# Antibody mutations against a DUF4265 domain-containing protein

The target was a DUF4265 domain-containing protein from Neisseriaceae.

Target sequence: MKKIFFKLTIKDGYPPVSEESIWGDKVEDNIFKIKNIPFYTKDVSFDDTVSVIEKNENLYYKKTVKSSGNSTIRVIFFSEEEIDECISHFEEMGCDYEKFSSNFISINIPITLNIEIVLNYLEYLSSKEIADYEYGKISQ

Starting Fv, with heavy chain (HC) and light chain (LC) each numbered sequentially: VH: EVKLLESGGGLVKPGGSLKLSCTASGIILSFSITSWVRQIPEKRLEWVASIMLTGYTYYPDSVAGRFTISRDNVRNILYLQMSSLRSEDTALYYCARGRLLSYWGQGTLVTVSS VL: DIVMTQAAFSNPVTLGTSASISCRSTKSVVDPRGLLNLYWYLQKPGQSPQLLIYQVSNRFSGVPNRFSSSGSGTDFTLRISRVEAEDVGVYYCAQRDGESITFGGGTKLEIK

This is the structural model for those sequences.
Amino acid sequence: MKKIFFKLTIKDGYPPVSEESIWGDKVEDNIFKIKNIPFYTKDVSFDDTVSVIEKNENLYYKKTVKSSGNSTIRVIFFSEEEIDECISHFEEMGCDYEKFSSNFISINIPITLNIEIVLNYLEYLSSKEIADYEYGKISQ
Amino acid sequence: EVKLLESGGGLVKPGGSLKLSCTASGIILSFSITSWVRQIPEKRLEWVASIMLTGYTYYPDSVAGRFTISRDNVRNILYLQMSSLRSEDTALYYCARGRLLSYWGQGTLVTVSS
Amino acid sequence: DIVMTQAAFSNPVTLGTSASISCRSTKSVVDPRGLLNLYWYLQKPGQSPQLLIYQVSNRFSGVPNRFSSSGSGTDFTLRISRVEAEDVGVYYCAQRDGESITFGGGTKLEIK
């Protein structure tokens, strides 16, 4: 696997970083499949196929050449007490997740899972002040 | 108990600038999407800015390029920097917390008048 | 652009009877990308708005079960059974479309 760098547009100091590195598997020359769940970029989701440009031995995102149909959502928890139960629930639905920090995660919603089910649960968590959430790339 | 308190409103001339603050207690602002919503007194509500969990910002066309939302995570303060103010920006400005806009402050009045 | 339409006033109701408040959107809230993103808020006299309903039909924490909401597509109704004096205020519907939020003009609940 190789790192692919995604430029992030910073507006008024946000996001706090100018680029994000994401793992990709080579499919063919300058074509990679995304192999981890993005946290900042809204350009791609897990298993998207992308083209890249090599510059100074680094690979930079150029464009998505095939969408997986997967969606990405960021979820922050107000406390650590509910995290394990909520993550188990996401996994039971069929989502995958990656932790950015102890209370901040990114989830992958596969194309085969109705996103409404996941969104209903996220809205519930927000209504109970357990978590809040933000869209990444939404494909459905 | 969660409390949101807006401040920094006042009278300003058209074309002027003003910076609003929203202080929060009982919550950590960076654990929520936070927004500014304005209201012409006893009339419609209008969303004017949001800052996301990751720090991305969003604005309606009516204020894009003139208003800037920002957050000081150390001091737990949300800001709205307003510039190129117009008479139609006269309103009561609320800060609101969460994707559901589930908690609102009391508002701070901005009057744009020559 | 999304426009959310509400009548400025409800039909006046007698305390203890039912009230209905309508909301119409120019864009369906059942869009697959952000389905069921219709919300209701109450602003009581002299107060800030408070969330009543999220996702068309779900009551927010602490909201009495005499509040209910239904609808589909572009047409939605908030119903208040057994209206109480504390229900007086302005009711706003709102639609989220991605990261953008649009409010209706508000409907003032009147009691006979």
């Amino acid at each position: 696997m190789k790192k692919i760098f995604f430029k992030l547009t910073i507006k008024d100091g946000y996001p706090p970083v100018s680029e994000e590195s994401i793992w990709g598997d080579k499919v063919e020359d300058n074509i990679f499949k995304i192999k981890n769940i993005p946290f900042y970029t809204k350009d791609v989701s897990f298993d998207d196929t992308v083209s890249v440009i090599e510059k100074n031995e680094n690979l930079y995102y150029k464009k998505t050449v095939k969408s997986s149909g997967n969606s990405t959502i960021r979820v922050i928890f107000f406390s650590e007490e509910e995290i394990d139960e909520c993550i188990s629930h996401f996994e039971e639905m069929g989502c995958d997740y990656e932790k950015f920090s102890s209370n901040f995660i990114s989830i992958n919603i596969p194309i085969t899972l109705n996103i409404e089910i996941v969104l209903n649960y996220l809205e519930y968590l927000s209504s109970k002040e357990i978590a809040d959430y933000e869209y990444g790339k939404i494909s459905q | 108990e969660v409390k949101l308190l807006e401040s920094g409103g006042g009278l300003v001339k058209p074309g002027g600038s003003l910076k609003l603050s929203c202080t929060a207690s009982g919550i950590i602002l960076s654990f929520s999407i936070t927004s500014w919503v304005r209201q012409i007194p006893e009339k419609r509500l209008e969303w004017v800015a949001s800052i996301m969990l990751t720090g991305y910002t969003y604005y309606p066309d009516s204020v894009a390029g003139r208003f800037t939302i920002s957050r000081d995570n150390v001091r737990n303060i949300l800001y709205l920097q307003m510039s190129s103010l117009r008479s139609e920006d006269t309103a009561l400005y609320y800060c609101a917390r969460g994707r559901l806009l589930s908690y609102w402050g009391q508002g701070t009045l901005v009057t744009v008048s020559s | 652009d999304i426009v959310m339409t509400q009548a400025a006033f409800s039909n006046p109701v007698t305390l203890g009877t039912s009230a209905s408040i309508s909301c119409r959107s120019t864009k369906s809230v059942v869009d697959p990308r952000g389905l069921l993103n219709l919300y209701w808020y109450l602003q009581k006299p002299g107060q800030s708005p408070q969330l009543l309903i999220y996702q068309v039909s779900n009551r927010f924490s602490g909201v009495p079960n005499r509040f209910s909401s239904s609808g589909s597509g572009t047409d939605f109704t908030l119903r208040i059974s057994r209206v109480e004096a504390e229900d007086v205020g302005v009711y706003y519907c709102a639609q989220r479309d991605g990261e953008s939020i649009t409010f209706g003009g508000g409907t003032k609940l009147e009691i006979k």

All structures and outcomes here came from computational prediction, not from measurement.

## Design 1: HC Y58H, LC Y39V, LC F60Y

Together, these mutations were predicted to destabilize the starting complex. HC Tyr58 (CDR-H2) and LC Tyr39 (CDR-L1) had hydrogen-bonded to target Lys42 and Glu123, respectively, and their shorter replacements made no lasting contact. LC Tyr60 (CDR-L2) stayed against target Ser127 and added a hydrogen bond to Glu129, apparently too little compensation.

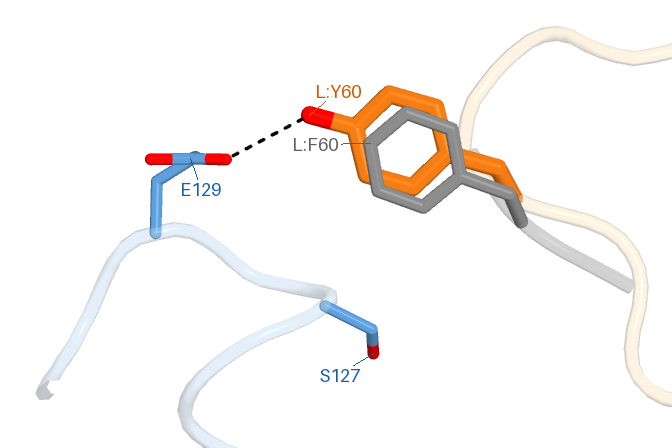
LC F60Y near target Ser127 and Glu129, with the old side chain gray, the new one orange and target residues blue. These views use one predicted model apiece and draw its polar contacts as dashes; the description keeps to bonds found in a majority of the models.

## Design 2: HC T57W, HC R99F, LC Q55T

This design was predicted to bind far more weakly than the start. HC Arg99 (CDR-H3) had hydrogen-bonded to target Asp132 and Tyr133, and LC Gln55 (CDR-L2) to target Asn120, while HC Thr57 (CDR-H2) only grazed target Lys11. Losing polar side chains may have hurt, but the variant could not be placed reliably.

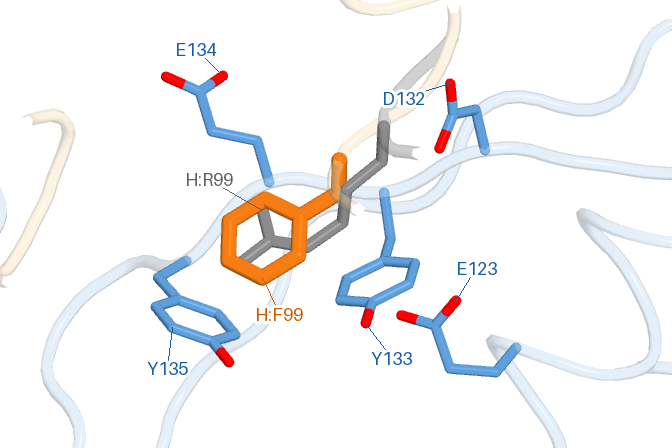
HC R99F with target Glu123, Asp132, Tyr133 and Tyr135.

## Design 3: HC F31N

HC F31N, in CDR-H1, left predicted binding about unchanged and was not kept. Phenylalanine had rested against target Ile76, Phe78 and Asn103, and asparagine still reached Ile76 and Phe78. An aromatic ring therefore seemed dispensable here.

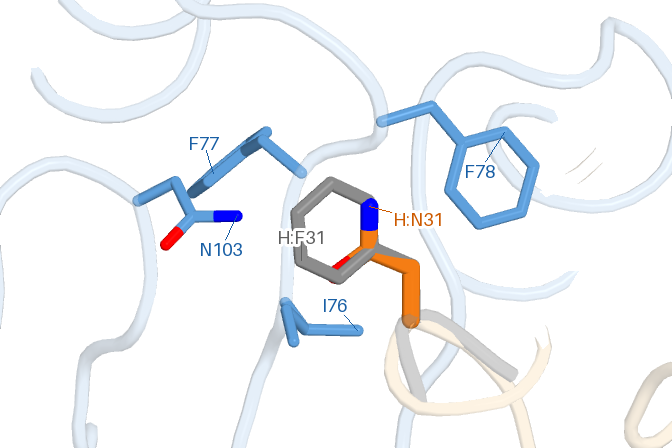
HC F31N beside target Ile76, Phe78 and Asn103.

## Design 4: HC T54L, LC E99M

The pair was predicted to destabilize the complex greatly. HC Thr54 (CDR-H2) had nestled among target Phe39, Tyr40, Arg74 and Glu134, hydrogen-bonding to Glu134 through backbone and side chain. LC Glu99 (CDR-L3) had been peripheral. Leucine's bulk and lack of a hydroxyl made it the likelier cause, though neither mutation was isolated and the new geometry was uncertain.

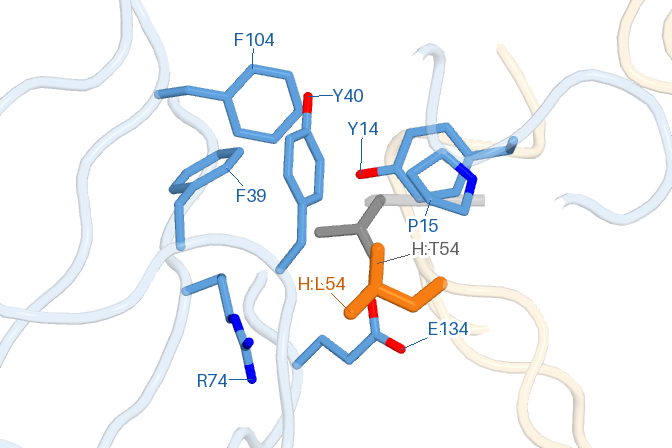
HC T54L among target Phe39, Tyr40, Arg74 and Glu134.

## Design 5: HC Y103W, LC L36V, LC S61N

Predicted stability hardly moved with these mutations, so the start remained the running best. HC Trp103 (CDR-H3) kept tyrosine's contact with target Glu129 and added a hydrogen bond. LC positions 36 (CDR-L1) and 61 (CDR-L2) made at most glancing contact before and after.

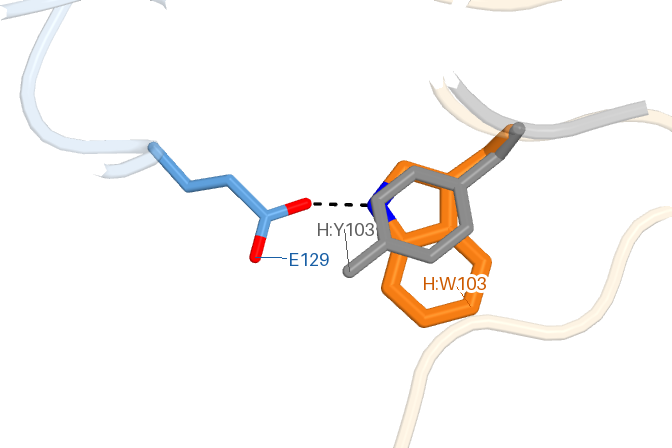
HC Y103W next to target Glu129.

## Design 6: HC F31H, HC G55D, LC E99D

Much weaker binding was predicted for this combination, and no dependable structure emerged to explain it. HC Gly55 (CDR-H2) had lain close to target Tyr14 and Pro15, where a charged side chain might fit poorly. HC position 31 had tolerated asparagine, and LC Glu99 had only brushed target Lys42 and Tyr135, but either could have contributed.

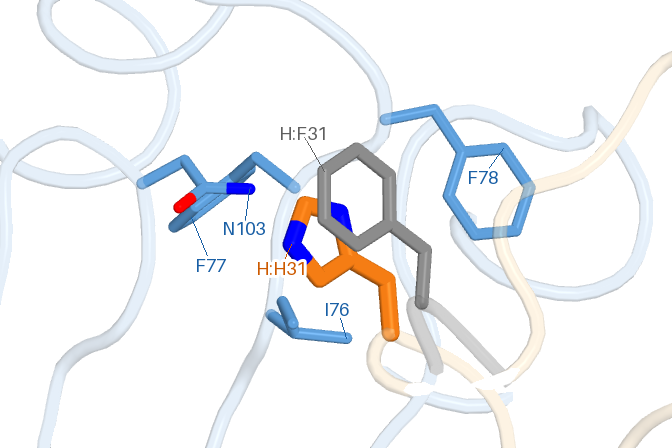
HC F31H, overlaid on the earlier design's pose, with target Ile76, Phe78 and Asn103.

## Design 7: HC R97P

On its own, HC R97P was predicted to destabilize the complex severely. This CDR-H3 arginine had leaned on target Phe78 and formed a salt bridge with Glu129. Proline removed the charge and reach and may have distorted the loop, although the variant's placement was unresolved.

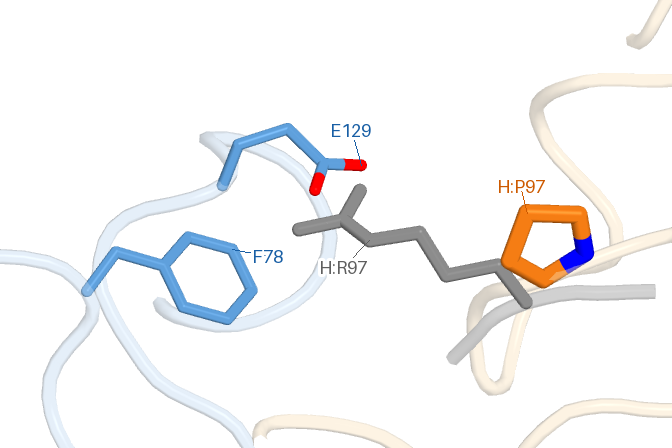
HC R97P with target Phe78 and Glu129.

## Design 8: HC F31N, HC Y56F, HC T57I

This design was predicted to bind more tightly and became the running best. In CDR-H2, HC Ile57 settled against target Lys11 and Tyr14, where threonine had scarcely reached Lys11. HC Phe56 stayed on target Pro15 and Tyr40 but lost the Lys42 contact and the hydrogen bond to Tyr40's backbone. HC Asn31 touched only target Ile76. Since HC F31N alone had been neutral, isoleucine's added nonpolar surface was a plausible but unisolated source of the gain.

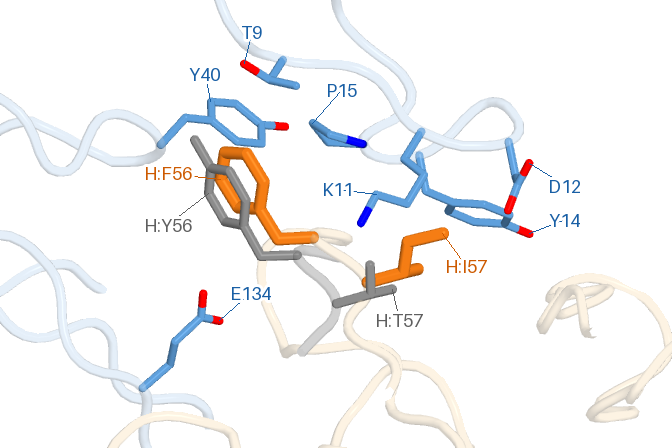
HC Y56F and T57I near target Lys11, Tyr14, Pro15 and Tyr40.

## Design 9: HC L100Q

HC L100Q, in CDR-H3, was predicted to stabilize the complex and was carried forward. Leucine had simply lain against target Ser126 and Ser127. Glutamine kept the Ser126 contact and hydrogen-bonded to target Glu123 and to the backbone of Glu123 and Ser127. An amide apparently suited this polar helix surface better than a hydrocarbon.

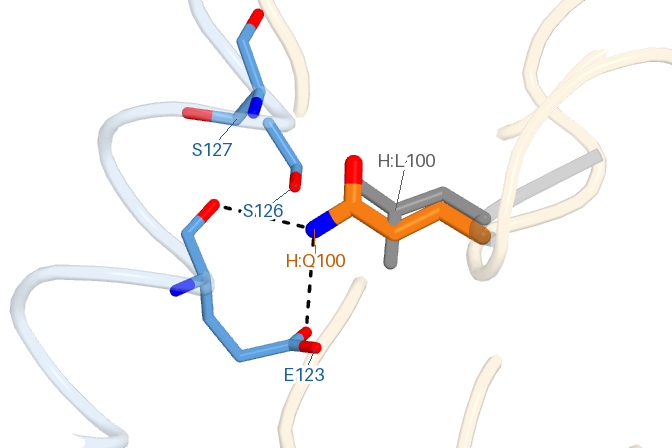
HC L100Q beside target Glu123, Ser126 and Ser127.

## Design 10: HC G98E

With HC G98E, the antibody was predicted to bind far more weakly than Design 9. This CDR-H3 position only skimmed target Asp132, before and after. However, HC Ile33 and Leu53 lost their contacts with that aspartate, and HC Arg99 lost its hydrogen bond to target Tyr133. Charge repulsion or reduced backbone freedom may have disturbed the site.

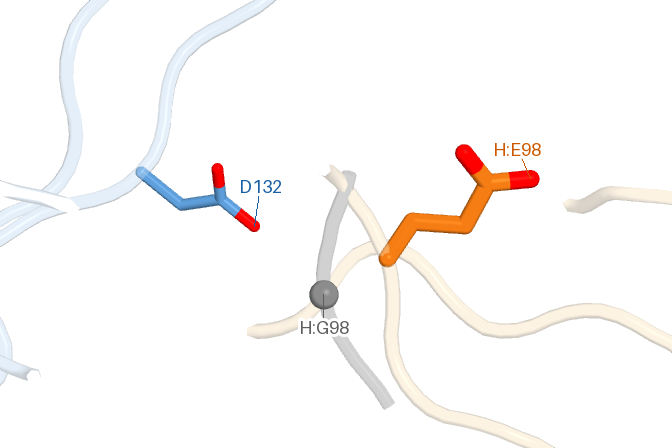
HC G98E near target Asp132.

## Design 11: HC N31Q, HC Y103Q

These mutations were predicted to stabilize the complex, giving a new running best. HC Gln31 kept the contact with target Ile76 and reached Asn103 with a hydrogen bond. HC Gln103 hydrogen-bonded to target Glu129, which tyrosine had merely touched. Together they seemingly outweighed the loss of the HC Ile33 and Leu53 contacts with target Asp132.

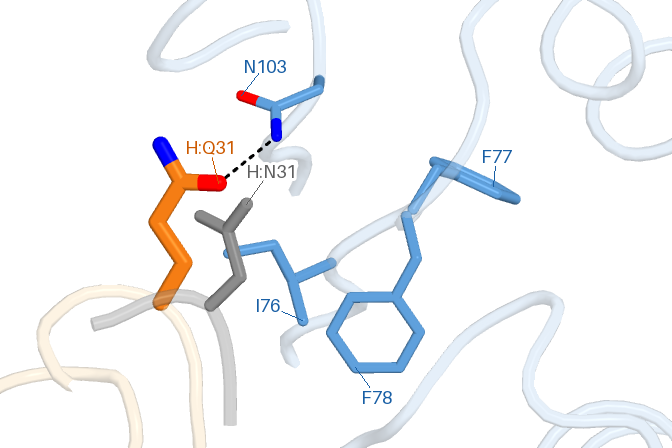
HC N31Q with target Ile76, Phe78 and Asn103.

## Design 12: HC R97G

Binding was predicted to be weaker after HC R97G. In the running best, the arginine no longer showed its salt bridge but still lay against target Phe78. Glycine gave up that contact and may also have loosened the loop.

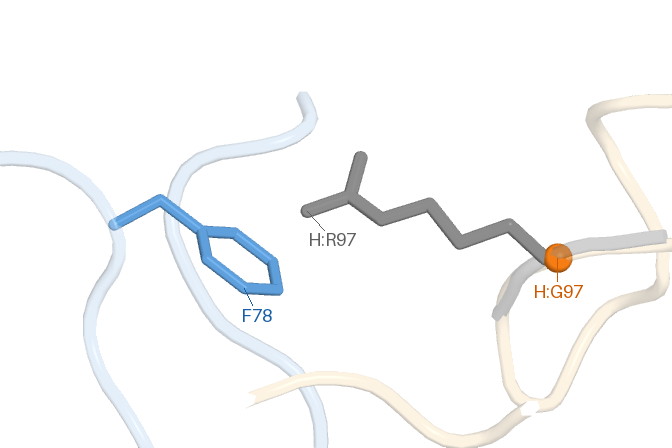
HC R97G beside target Phe78.

## Design 13: HC Y59D, HC R99G, LC S61A

A large destabilization was predicted for this set. HC Tyr59 (CDR-H2) had engaged target Lys11 and Asp12, HC Arg99 had held target Asp132, Tyr133 and Tyr135, and LC Ser61 had hydrogen-bonded to the backbone of target Ser127. None of the smaller replacements maintained contact, so the cost could have been shared.

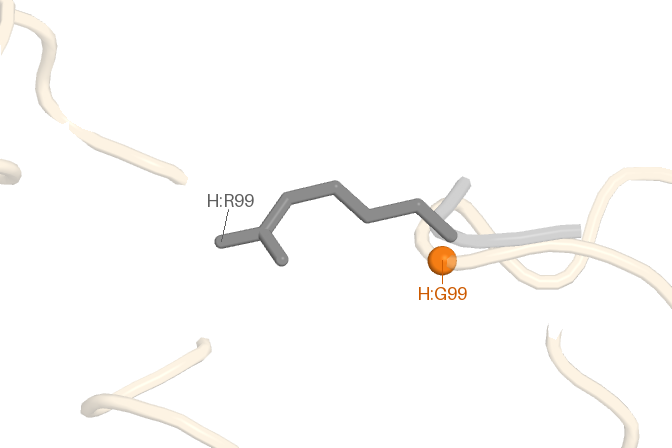
HC R99G, with the old binder overlaid on the new pose and no target residue near enough to draw.

## Design 14: HC L53M, LC Y54K

This pair was predicted to bind much more weakly than Design 11. HC Met53 (CDR-H2) kept leucine's contacts with target Ile76, Phe104, Tyr133 and Glu134 and added Arg74 and Asp132. In the framework, LC Tyr54 had covered target Glu123 and Ser127 and hydrogen-bonded to the serine. Lysine did neither, and HC Gln100 also let go of target Ser127, suggesting that the ring had supported this patch.

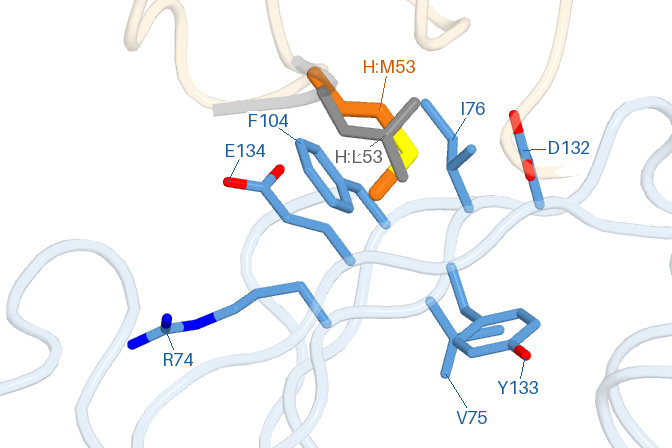
HC L53M among target Arg74, Ile76, Phe104, Asp132, Tyr133 and Glu134.

## Design 15: HC L53M

Alone, HC L53M was predicted to destabilize the complex, though less than in Design 14, which implied that LC Y54K had added harm. Methionine kept leucine's partners, so its own contacts did not explain the result. Elsewhere, HC Gln31 lost target Asn103 and HC Thr54 lost target Arg74, while HC Ile33 regained target Asp132. Branched leucine perhaps seated the loop better.

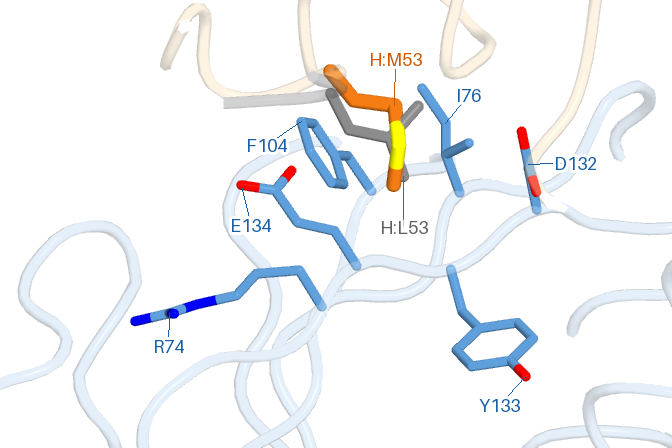
HC L53M with target Ile76, Phe104, Tyr133 and Glu134.

## The overall best

Design 11 was the best and was predicted to bind far more tightly than the start. It carried HC F31Q, Y56F, T57I, L100Q and Y103Q, with the LC unchanged.

Final sequence: VH: EVKLLESGGGLVKPGGSLKLSCTASGIILSQSITSWVRQIPEKRLEWVASIMLTGFIYYPDSVAGRFTISRDNVRNILYLQMSSLRSEDTALYYCARGRQLSQWGQGTLVTVSS VL: DIVMTQAAFSNPVTLGTSASISCRSTKSVVDPRGLLNLYWYLQKPGQSPQLLIYQVSNRFSGVPNRFSSSGSGTDFTLRISRVEAEDVGVYYCAQRDGESITFGGGTKLEIK

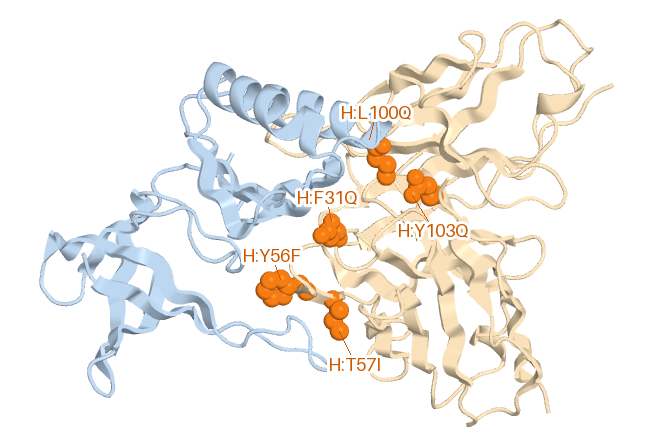
The whole final complex, with the target pale blue, the binder pale orange and side chains that differ from the start as orange spheres.

## What the predictions favored

Around the target strand from Asp132 to Tyr135, the predictions favored branched leucine at HC 53, small hydroxyl-bearing threonine at HC 54 and arginine at HC 99. Arginine at HC 97 was preferred against target Phe78. Nonpolar HC Phe56 and Ile57, introduced together, suited the target loops bearing Tyr14, Pro15 and Tyr40.

Polar patches favored hydrogen-bonding side chains. The clearest case was HC Gln100 against target Glu123 and Ser127, with LC Tyr39, Tyr54 and Gln55 along the same helix. As a pair, HC Gln31 and Gln103 suited target Asn103 and Glu129.

The predictions argued against glutamate at HC 98, proline or glycine at HC 97, methionine at HC 53 and probably lysine at LC 54. Replacing HC Thr54, Gly55, Tyr59 or Arg99 also looked risky, although that evidence came only from combined mutations.